The target is the Arabidopsis thaliana F-box protein At1g48060.

Target sequence: MKPQEEEEKNENMARKRSKSSSSLSIPLDIATDIFLRLPAKSVVRFSCVAKHWSSITTAPYFTNSFETRPNLLFFFKEADRFFVVTVPKPNRRPNESVSHTSSQILDSYQTPYPKHSCFTIKTESVHGLICFQRGTKPIVWNPTMRKFKPLRKPDKSWESLTVFLGYDPLERTHKVVAMPCDKASDECRILTLGSADQESWRTVKTNYKHHPSRGNRKNNYGPCRCINGVLYYLAEIDRHRLIGKFAFLGHSNVKNSLPMWVLEGEKKGEWSTYNFLPLSHYDRRLEFHFKLIGITNDGELIYVPNTVFKTFEVIYIDPIRKTFSLVKYEGVADKGFRQRNGLGEDKPLRGIQYSPNHVETLLSL

Starting nanobody, numbered sequentially rather than by an antibody scheme: DVQLVESGGGLVQPGGSLRLSCVASGFTFSSYVMGWVRQAPGKGLEWVSDISWSGDTGYADSVKGRFAISRDNAKNTLYLQMNRLKPEDTAVYYCAAEIEITWSDEYEFDYAGQGTQVTVSS

The predicted pose of the binder on its target:
Amino acid sequence: MKPQEEEEKNENMARKRSKSSSSLSIPLDIATDIFLRLPAKSVVRFSCVAKHWSSITTAPYFTNSFETRPNLLFFFKEADRFFVVTVPKPNRRPNESVSHTSSQILDSYQTPYPKHSCFTIKTESVHGLICFQRGTKPIVWNPTMRKFKPLRKPDKSWESLTVFLGYDPLERTHKVVAMPCDKASDECRILTLGSADQESWRTVKTNYKHHPSRGNRKNNYGPCRCINGVLYYLAEIDRHRLIGKFAFLGHSNVKNSLPMWVLEGEKKGEWSTYNFLPLSHYDRRLEFHFKLIGITNDGELIYVPNTVFKTFEVIYIDPIRKTFSLVKYEGVADKGFRQRNGLGEDKPLRGIQYSPNHVETLLSL
Amino acid sequence: DVQLVESGGGLVQPGGSLRLSCVASGFTFSSYVMGWVRQAPGKGLEWVSDISWSGDTGYADSVKGRFAISRDNAKNTLYLQMNRLKPEDTAVYYCAAEIEITWSDEYEFDYAGQGTQVTVSS
Repeated sequence: MKPQEEEEKNENMARKRSKSSSSLSIPLDIATDIFLRLPAKSVVRFSCVAKHWSSITTAPYFTNSFETRPNLLFFFKEADRFFVVTVPKPNRRPNESVSHTSSQILDSYQTPYPKHSCFTIKTESVHGLICFQRGTKPIVWNPTMRKFKPLRKPDKSWESLTVFLGYDPLERTHKVVAMPCDKASDECRILTLGSADQESWRTVKTNYKHHPSRGNRKNNYGPCRCINGVLYYLAEIDRHRLIGKFAFLGHSNVKNSLPMWVLEGEKKGEWSTYNFLPLSHYDRRLEFHFKLIGITNDGELIYVPNTVFKTFEVIYIDPIRKTFSLVKYEGVADKGFRQRNGLGEDKPLRGIQYSPNHVETLLSL
Repeated sequence: DVQLVESGGGLVQPGGSLRLSCVASGFTFSSYVMGWVRQAPGKGLEWVSDISWSGDTGYADSVKGRFAISRDNAKNTLYLQMNRLKPEDTAVYYCAAEIEITWSDEYEFDYAGQGTQVTVSS
């Protein structure tokens, strides 16, 4: 059956109950349970068919309870079109140290690319949302619902900023956090998504004057993570770079290993260093053909190809169990996909952005 | 320490041919996706062609069928054979490793050369 929902997350909620007025009535609590197990696009289709299905699937209880297994989301721009593809994370393979498998994509679509939009920086996917920056203007994206929502600038006087996306598990709301990044500040701006009255930035004081670390062009992956309502990020104090309170994949001067700093427990300042075997340990040809883009919530390293020509393969490495999995995803980058989408057969896909740990969410922006 | 040195550009009549070369040093050439971008006068960069470590090739629509990219890993050299040249092909041609395009339509490279001028004049 579907991966179980986190039972403790939904056990404290009153179960929604409503009776259908039709002669073919199904108890609404049973219908709700059925809908929670469907793919997001099926839920959307049912919500378009009848108003009482729409009232179920748009209710806060439903949208807060509807999450799919984490997937790898990737997207790219071609001309004036924005292409989005979701691929499943492979199931774990017991006792197999090396595997090569094929898998189908879960979903793909294209949409007109917002005119005059330059998305230069994105957050990680946090409870199904991603936040981009266009200069100093944040833009929130729900890939599942295919909606973009531009936000007001956090402060008109800021010439540069960094945006973070977090999720408050107690309120069950997303928060967008903005900090100036060209000088140290003891203030940040926070905006809560989904407020019915108005969405406005509020000022929050921090304990220290600091600013988020700027990435260079190679480190512009938004080195932050929201864990159980706590936002961890890299910051600078007095020109010294600090590693925040989350796992950070670093570069090593030693070619045979990759260090990882992992926050142990929840005490501040406790870090452990782990060294991984490099990709070349598993297959020497792969060292320069794949790049590390992140880590799954299960602790797996994710490597994607540097350039996507006609095949799309992703490598998942579990550094603890020392397993290697290469997955070829069918239905992307191949001739059929290119023809359906009006893409050239001889042009490699470019500008691909990847978001591991993406879940589908029905949250309305 | 990394260098990409292009050569083979020049002045040619429309319909003519040129062969560009790019000699690489300071990195493991055979492991990189190599390619060419060009910049026409007063224009931005335009991707021309790529070749992967395994020999897969890609071409921009404007050059498909006229240009041929190849590599010689033993000589650390990338080539671009340009046939049936048009005045529109006039540009500085850059050899580059790992060509990417950002969301702002800017090109990024792991390495890039200084460029070689190609002028097609009638």

All structures and binding outcomes here are computed predictions, not measurements.

## Variant 1

The binder takes serine in place of Val33 in CDR1 and tyrosine in place of Trp53 in CDR2. The starting design has no reliable placement on the target, so neither old residue has assignable contacts. Compared with the start, the predicted binding outcome is a wash. Both designs fare poorly, and the start remains the working design.

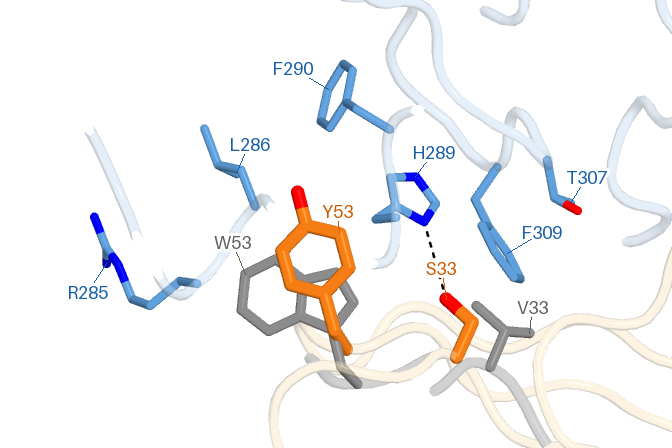
Binder Tyr53 and Ser33 with target Leu286, His289 and Phe309, showing old side chains in gray, new ones in orange and target residues in blue. Only one of the repeated predictions is pictured each time, with dashes for its possible hydrogen bonds; some don't hold up in repeat predictions, and the text doesn't count them.

## Variant 2

Histidine goes in place of binder Trp53, leucine in place of Thr57 and tyrosine in place of Ile99 in CDR3, all without known partners. Relative to the working design, these substitutions make the modelled interaction neither stronger nor weaker. Placement stays uncertain, and they are dropped.

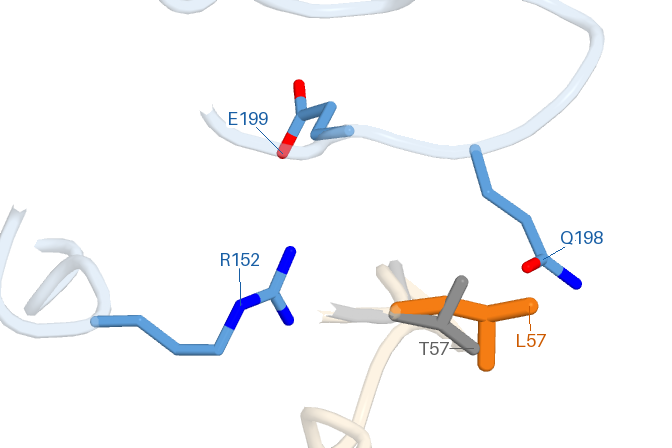
Leucine in place of binder Thr57, with target Arg152, Gln198 and Glu199 and the old binder overlaid on the new pose.

## Variant 3

Consider serine in place of Val33, tyrosine in place of Trp53 and alanine in place of Gly58 in the still unplaced binder. Together they are predicted to improve binding, and this becomes the working design. Only Ala58 separates it from variant 1, so alanine appears useful in this background. It may restrain the backbone at the end of CDR2, but the pose is too uncertain to supply an explanation.

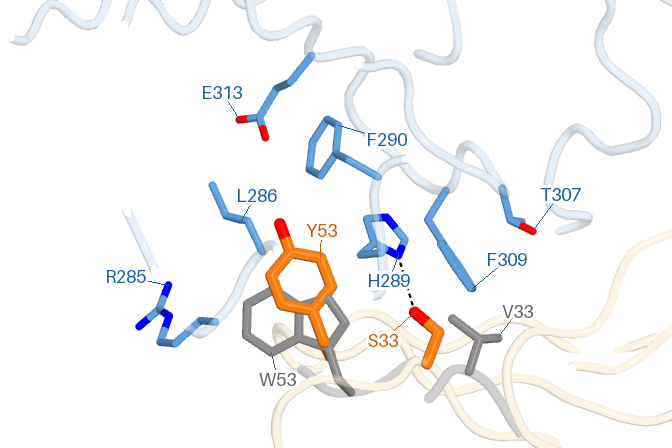
The binder's Tyr53 and Ser33 substitutions, with target Leu286, His289, Phe309 and Glu313.

## Variant 4

If we introduce glutamate in place of Ser104 and tryptophan in place of Tyr107, two binder CDR3 residues with undefined contacts, predicted binding holds roughly steady. No dependable pose emerges, and the pair is not kept.

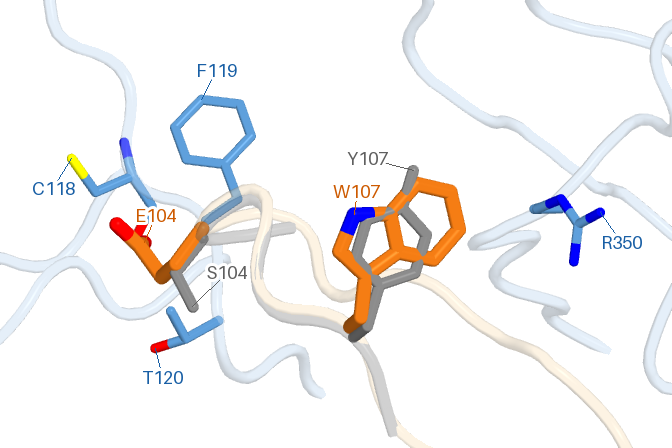
The binder's Glu104 and Trp107 substitutions, with target Cys118, Phe119, Thr120 and Arg350.

## Variant 5

Glutamate goes in place of binder Asp50, at the base of CDR2, whose partners are unresolved. The computed result is weaker binding, so aspartate stays. Since the charge is unchanged, side-chain length may matter, though no trustworthy contacts confirm this.

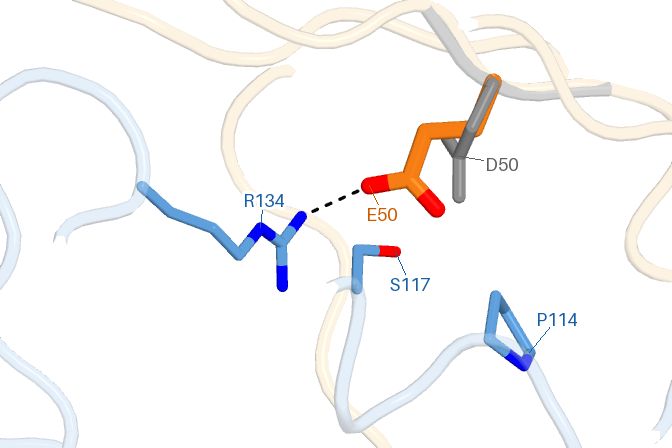
Glutamate in place of binder Asp50, with target Pro114, Ser117 and Arg134 and the old binder overlaid on the new pose.

## Variant 6

This binder has glycine in place of Ala58, glycine in place of Asp105 and tyrosine in place of Glu106, none with established contacts. Set against the working design, its predicted binding is inferior, and it is discarded. The glycines could loosen the loops, but no reliable structure supports a cause.

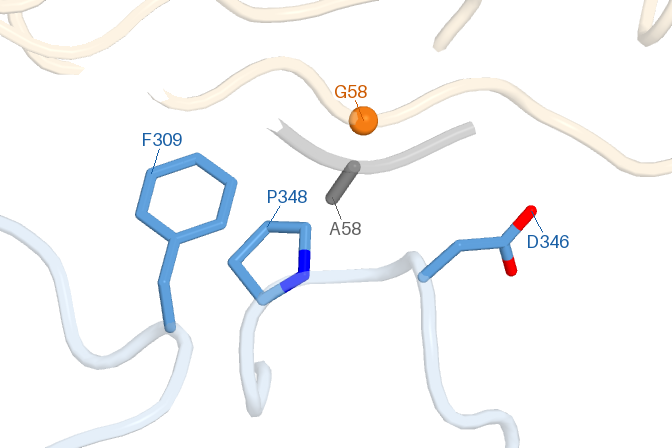
Glycine in place of binder Ala58, with target Phe309, Asp346 and Pro348.

## Variant 7

The binder takes glycine in place of Ala58 and phenylalanine in place of Ile101, again with no defined starting contacts. Against the working design, the predicted binding outcome is a loss, and neither is kept. This fits a benefit from Ala58 at this stage, although the bulkier residue at 101 could also be responsible.

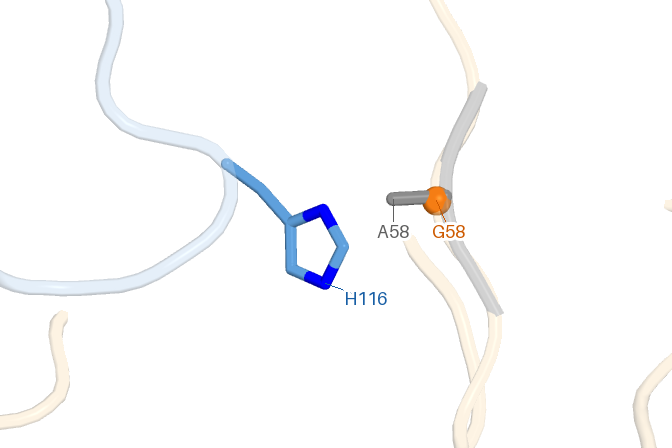
Glycine in place of binder Ala58, with target His116 and the old binder overlaid on the new pose.

## Variant 8

Aspartate goes in place of binder Ser30, a CDR1 residue with no assignable partner. Relative to the working design, it makes the predicted interaction stronger and is carried forward. The binder now adopts a credible pose, with Asp30 forming a salt bridge to Arg284 on a target helix. Pairing these opposite charges plausibly helps settle its orientation.

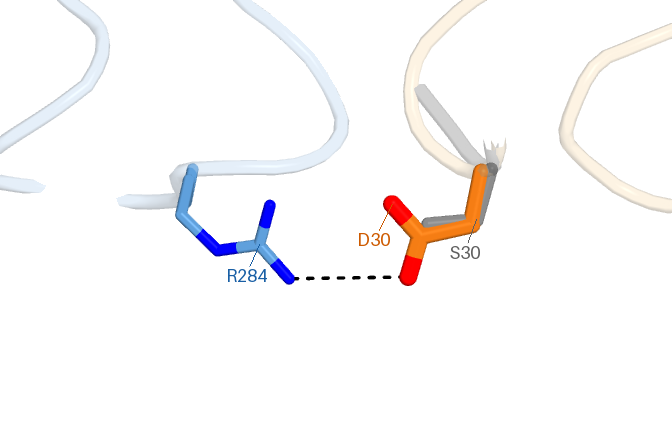
Aspartate in place of binder Ser30, with target Arg284.

## Variant 9

Consider glycine in place of binder Ala58, aspartate in place of Ser104 and asparagine in place of Asp105. Ala58 rests against target Phe309 and Pro348, Ser104 grazes target Cys118, and Asp105 forms a salt bridge with target Lys77. The set tends to worsen predicted binding slightly and is not kept.

Gly58 and Asn105 only brush their old partners, while binder Ile99 and Trp103 lose packing against target Arg350 and Gly351, respectively. In return, Asp104 lies against Cys118, and binder Tyr59 gains a backbone-to-backbone hydrogen bond with target Asp346. These gains may offset much of the loss.

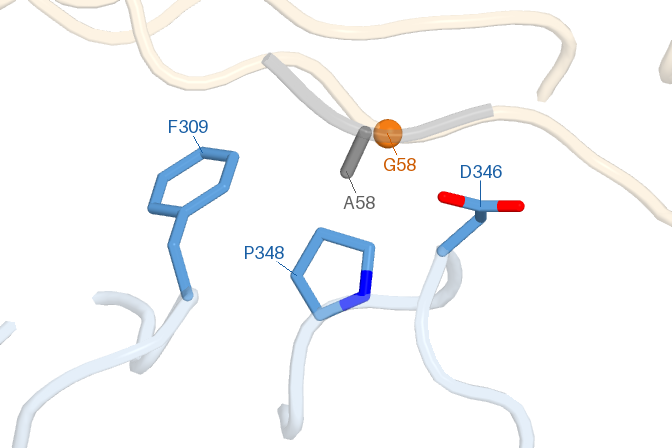
Glycine in place of binder Ala58, with target Phe309, Asp346 and Pro348.

## Variant 10

The binder takes glycine in place of Asp50, leucine in place of both Tyr53 and Asp56, threonine in place of Ile101 and glutamine in place of Asp105. Asp50 and Asp56 lie against target Phe309, Tyr53 against target Leu286 and His289, and Ile101 against target Arg350. Asp50 and Asp105 also form salt bridges with target Arg350 and Lys77, respectively.

If we introduce them all, we see far looser predicted binding, and the variant is rejected. It no longer has a dependable pose. Removing charge pairs while changing so much packing probably costs too much, but no single substitution can be blamed.

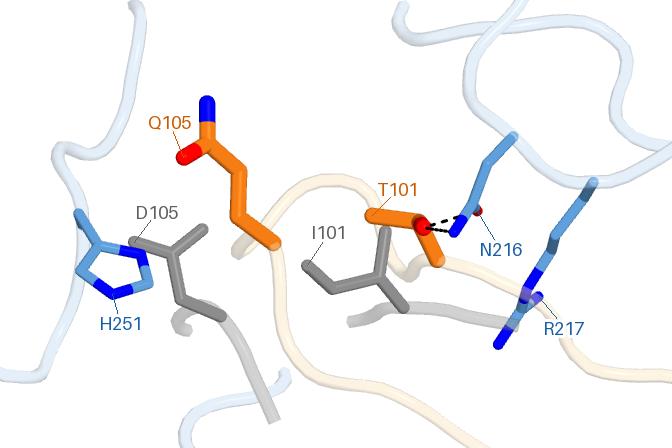
The binder's Thr101 and Gln105 substitutions, with target Asn216, Arg217 and His251 and the old binder overlaid on the new pose.

## Variant 11

Alanine goes in place of binder Ser33, glycine in place of Ala58 and asparagine in place of Asp105. Ser33 hydrogen-bonds to target His289 and contacts target Phe309, Ala58 meets target Phe309 and Pro348, and Asp105 pairs with target Lys77. Computed for this set: far weaker binding.

The placement becomes unreliable, and the working design stands. Variant 9 carried the same changes at 58 and 105 at little cost, which points toward the missing Ser33 hydroxyl. That variant also had Asp104, however, so the comparison is imperfect.

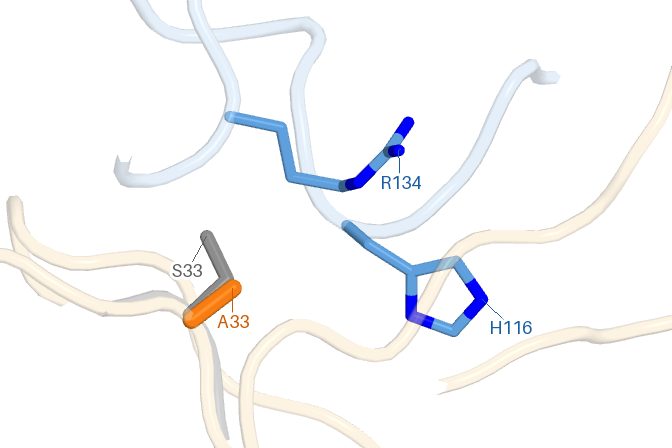
Alanine in place of binder Ser33, with target His116 and Arg134 and the old binder overlaid on the new pose.

## Variant 12

The binder takes isoleucine in place of Thr28, glycine in place of Ala58, aspartate in place of Ser104, asparagine in place of Asp105 and tryptophan in place of Tyr107. Thr28 grazes target Arg284, Tyr107 has no lasting contact, and the others start as in variant 9. Set against the working design, predicted binding is slightly superior, and all are carried forward.

Trp107 now lies against target Arg350, while Ile28 still only skims Arg284. Binder Tyr59 again gains its backbone bond to target Asp346, and the bridge to target Lys77 is lost. Ile28 and Trp107 together distinguish this from variant 9. A broad indole against arginine is a plausible benefit, though tryptophan brought no gain alongside Glu104 in the poorly placed variant 4.

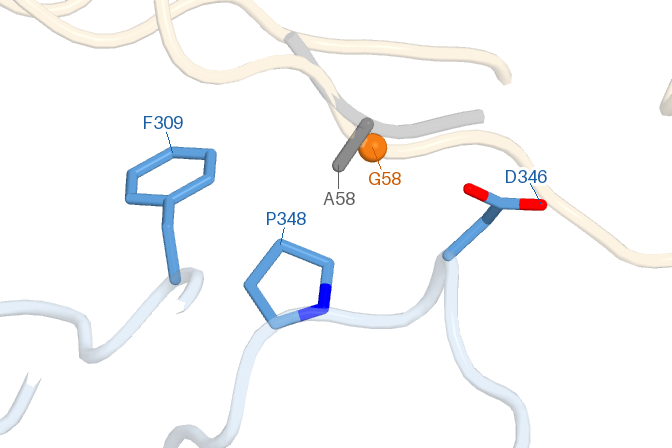
Glycine in place of binder Ala58, with target Phe309, Asp346 and Pro348.

## Variant 13

Arginine goes in place of binder Ser54, glutamine in place of Glu98 and glycine in place of Asn105. Ser54 has no stable partner, Glu98 hydrogen-bonds to target Asn306, and Asn105 brushes target Lys77. Compared with the working design, the predicted binding outcome is a gain, and the set is kept.

Arg54 reaches target Glu313 to form a salt bridge. Gln98 rests against target Phe288 and hydrogen-bonds to its backbone, while Gly105 makes no persistent contact. Binder Glu100 trades a hydrogen bond to target Gly351 for contacts with target Asn306 and Thr307, and binder Ile99 loses its bond to Thr307. The new charge pair and the amide's ability to donate a hydrogen bond may both contribute.

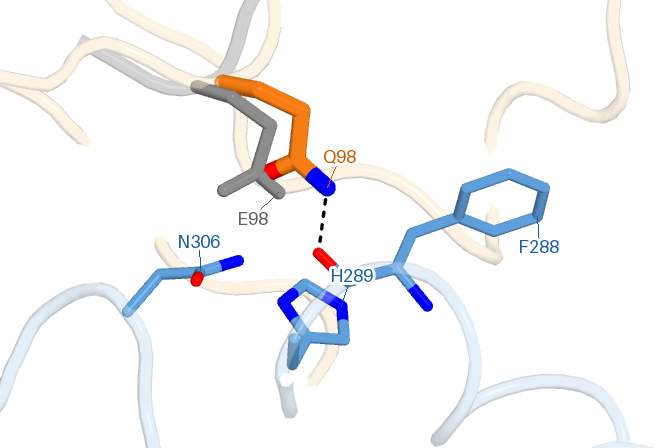
Glutamine in place of binder Glu98, with target Phe288, His289 and Asn306.

## Variant 14

The binder takes threonine in place of Ser31, which contacts target Arg285 and Phe288, and glutamate in place of Asp104, which now skims target Cys118, Phe119 and Thr120. Relative to the working design, the pair makes the modelled interaction slightly stronger and is retained.

Thr31 preserves the packing and adds a hydrogen bond from its backbone to target His289. Glu104 forms a salt bridge with target Arg217, probably helped by its longer reach. Either could account for the small gain.

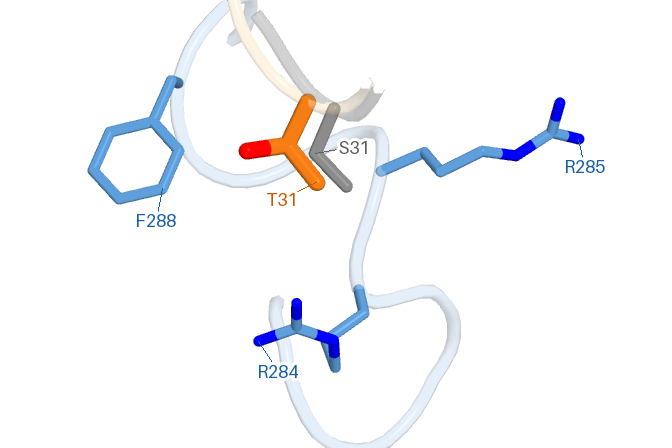
Threonine in place of binder Ser31, with target Arg284, Arg285 and Phe288.

## Variant 15

Consider aspartate in place of binder Thr31, phenylalanine in place of Gln98 and tyrosine in place of Ile99. Thr31 engages target Arg285, Phe288 and His289, Gln98 also holds Phe288, and the Ile99 backbone hydrogen-bonds to target Arg350. The combination is predicted to worsen binding greatly and is dropped.

No credible pose remains. Phenylalanine cannot reproduce glutamine's side-chain hydrogen bond, and the new rings or the charge beside Phe288 may fit poorly, but these effects cannot be separated.

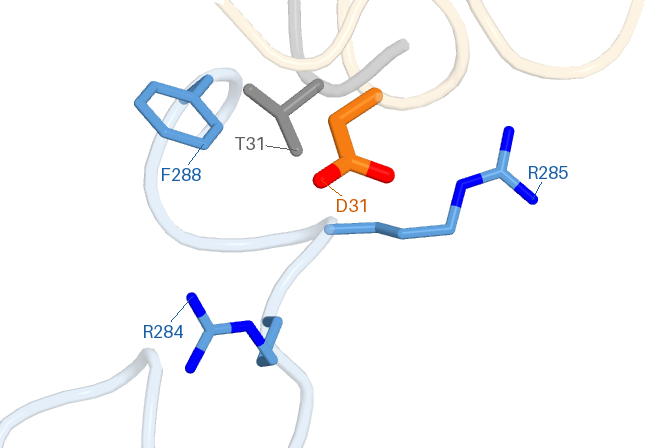
Aspartate in place of binder Thr31, with target Arg284, Arg285 and Phe288.

## Variant 16

Threonine goes in place of binder Ile28, and serine in place of both Thr31 and Arg54. Ile28 now rests against target Arg284, Thr31 holds its helix contacts, and Arg54 bonds to target Thr311 and Glu313. If we introduce these reversions, we see slightly looser predicted binding, so the working design stays.

Thr28 only grazes Arg284, Ser54 has no lasting partner, and binder Ser33 loses its hydrogen bond to target His289. Ser31 keeps the packing and bonds to the Arg284 backbone. The small cost suggests that the replaced residues refine an interface largely held elsewhere.

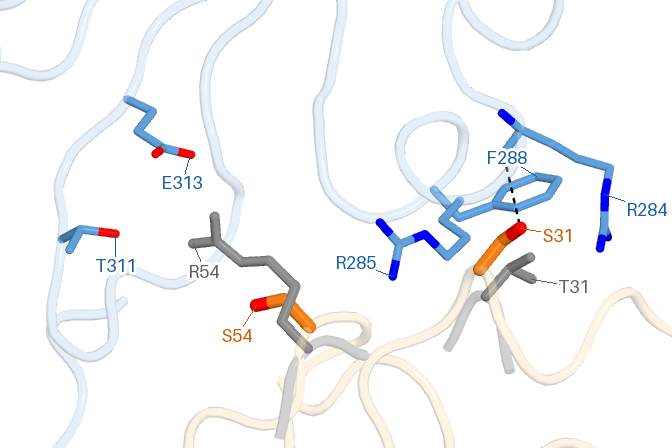
Serine in place of binder Thr31 and Arg54, with target Arg284, Arg285, Phe288, Thr311 and Glu313.

## The resulting design

The best design overall is variant 14: DVQLVESGGGLVQPGGSLRLSCVASGFIFDTYSMGWVRQAPGKGLEWVSDISYRGDTGYADSVKGRFAISRDNAKNTLYLQMNRLKPEDTAVYYCAAQIEITWEGEWEFDYAGQGTQVTVSS

Its predicted binding is far better than that of the start, with moderate confidence in the modelled interface.

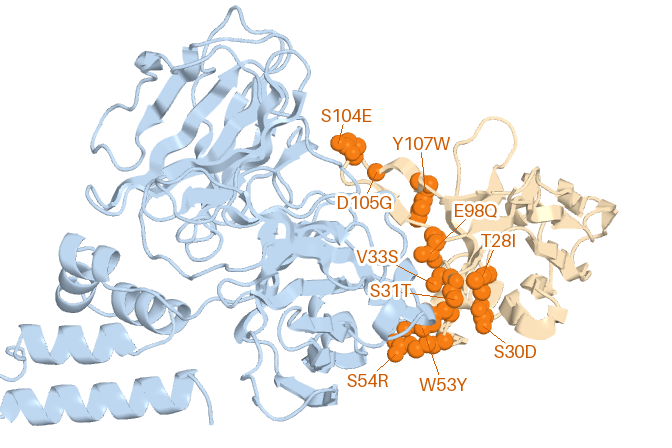
The final complex, with the target in pale blue, the binder in pale orange and side chains that differ from the start as orange spheres.

## What this target wants

The predictions favor a binder that covers the target helix around Arg284 to His289 and the loops bearing Phe309 and Arg350. Against the helix, they favor small hydroxyl side chains at binder positions 31 and 33, tyrosines at 32 and 53, and an amide at 98. Aspartate at 30 first gives a credible pose, although its salt bridge is not among the final contacts.

Target Phe309 is met by binder Asp50, Ser52 and Asp56. Target Arg350 pairs with that short acid at 50 and is flanked by hydrophobic binder Trp47, Ile101 and Trp107. Binder Trp103 spreads across target Phe75, Phe76, Lys77 and Phe82, though no variant tests it. Elsewhere the models favor complementary charges: binder Arg54, Lys64, Glu104 and Asp110 pair with target Glu313, Asp346, Arg217 and Lys218, respectively. Binder positions 58 and 105 appear to depend on context, and both end as glycine.

The predictions argue against lengthening binder Asp50. On the evidence of combined substitutions only, they also disfavor removing the Ser33 hydroxyl, stripping several interface acids at once, and placing aromatic rings at 98 and 99 together with an acid at 31.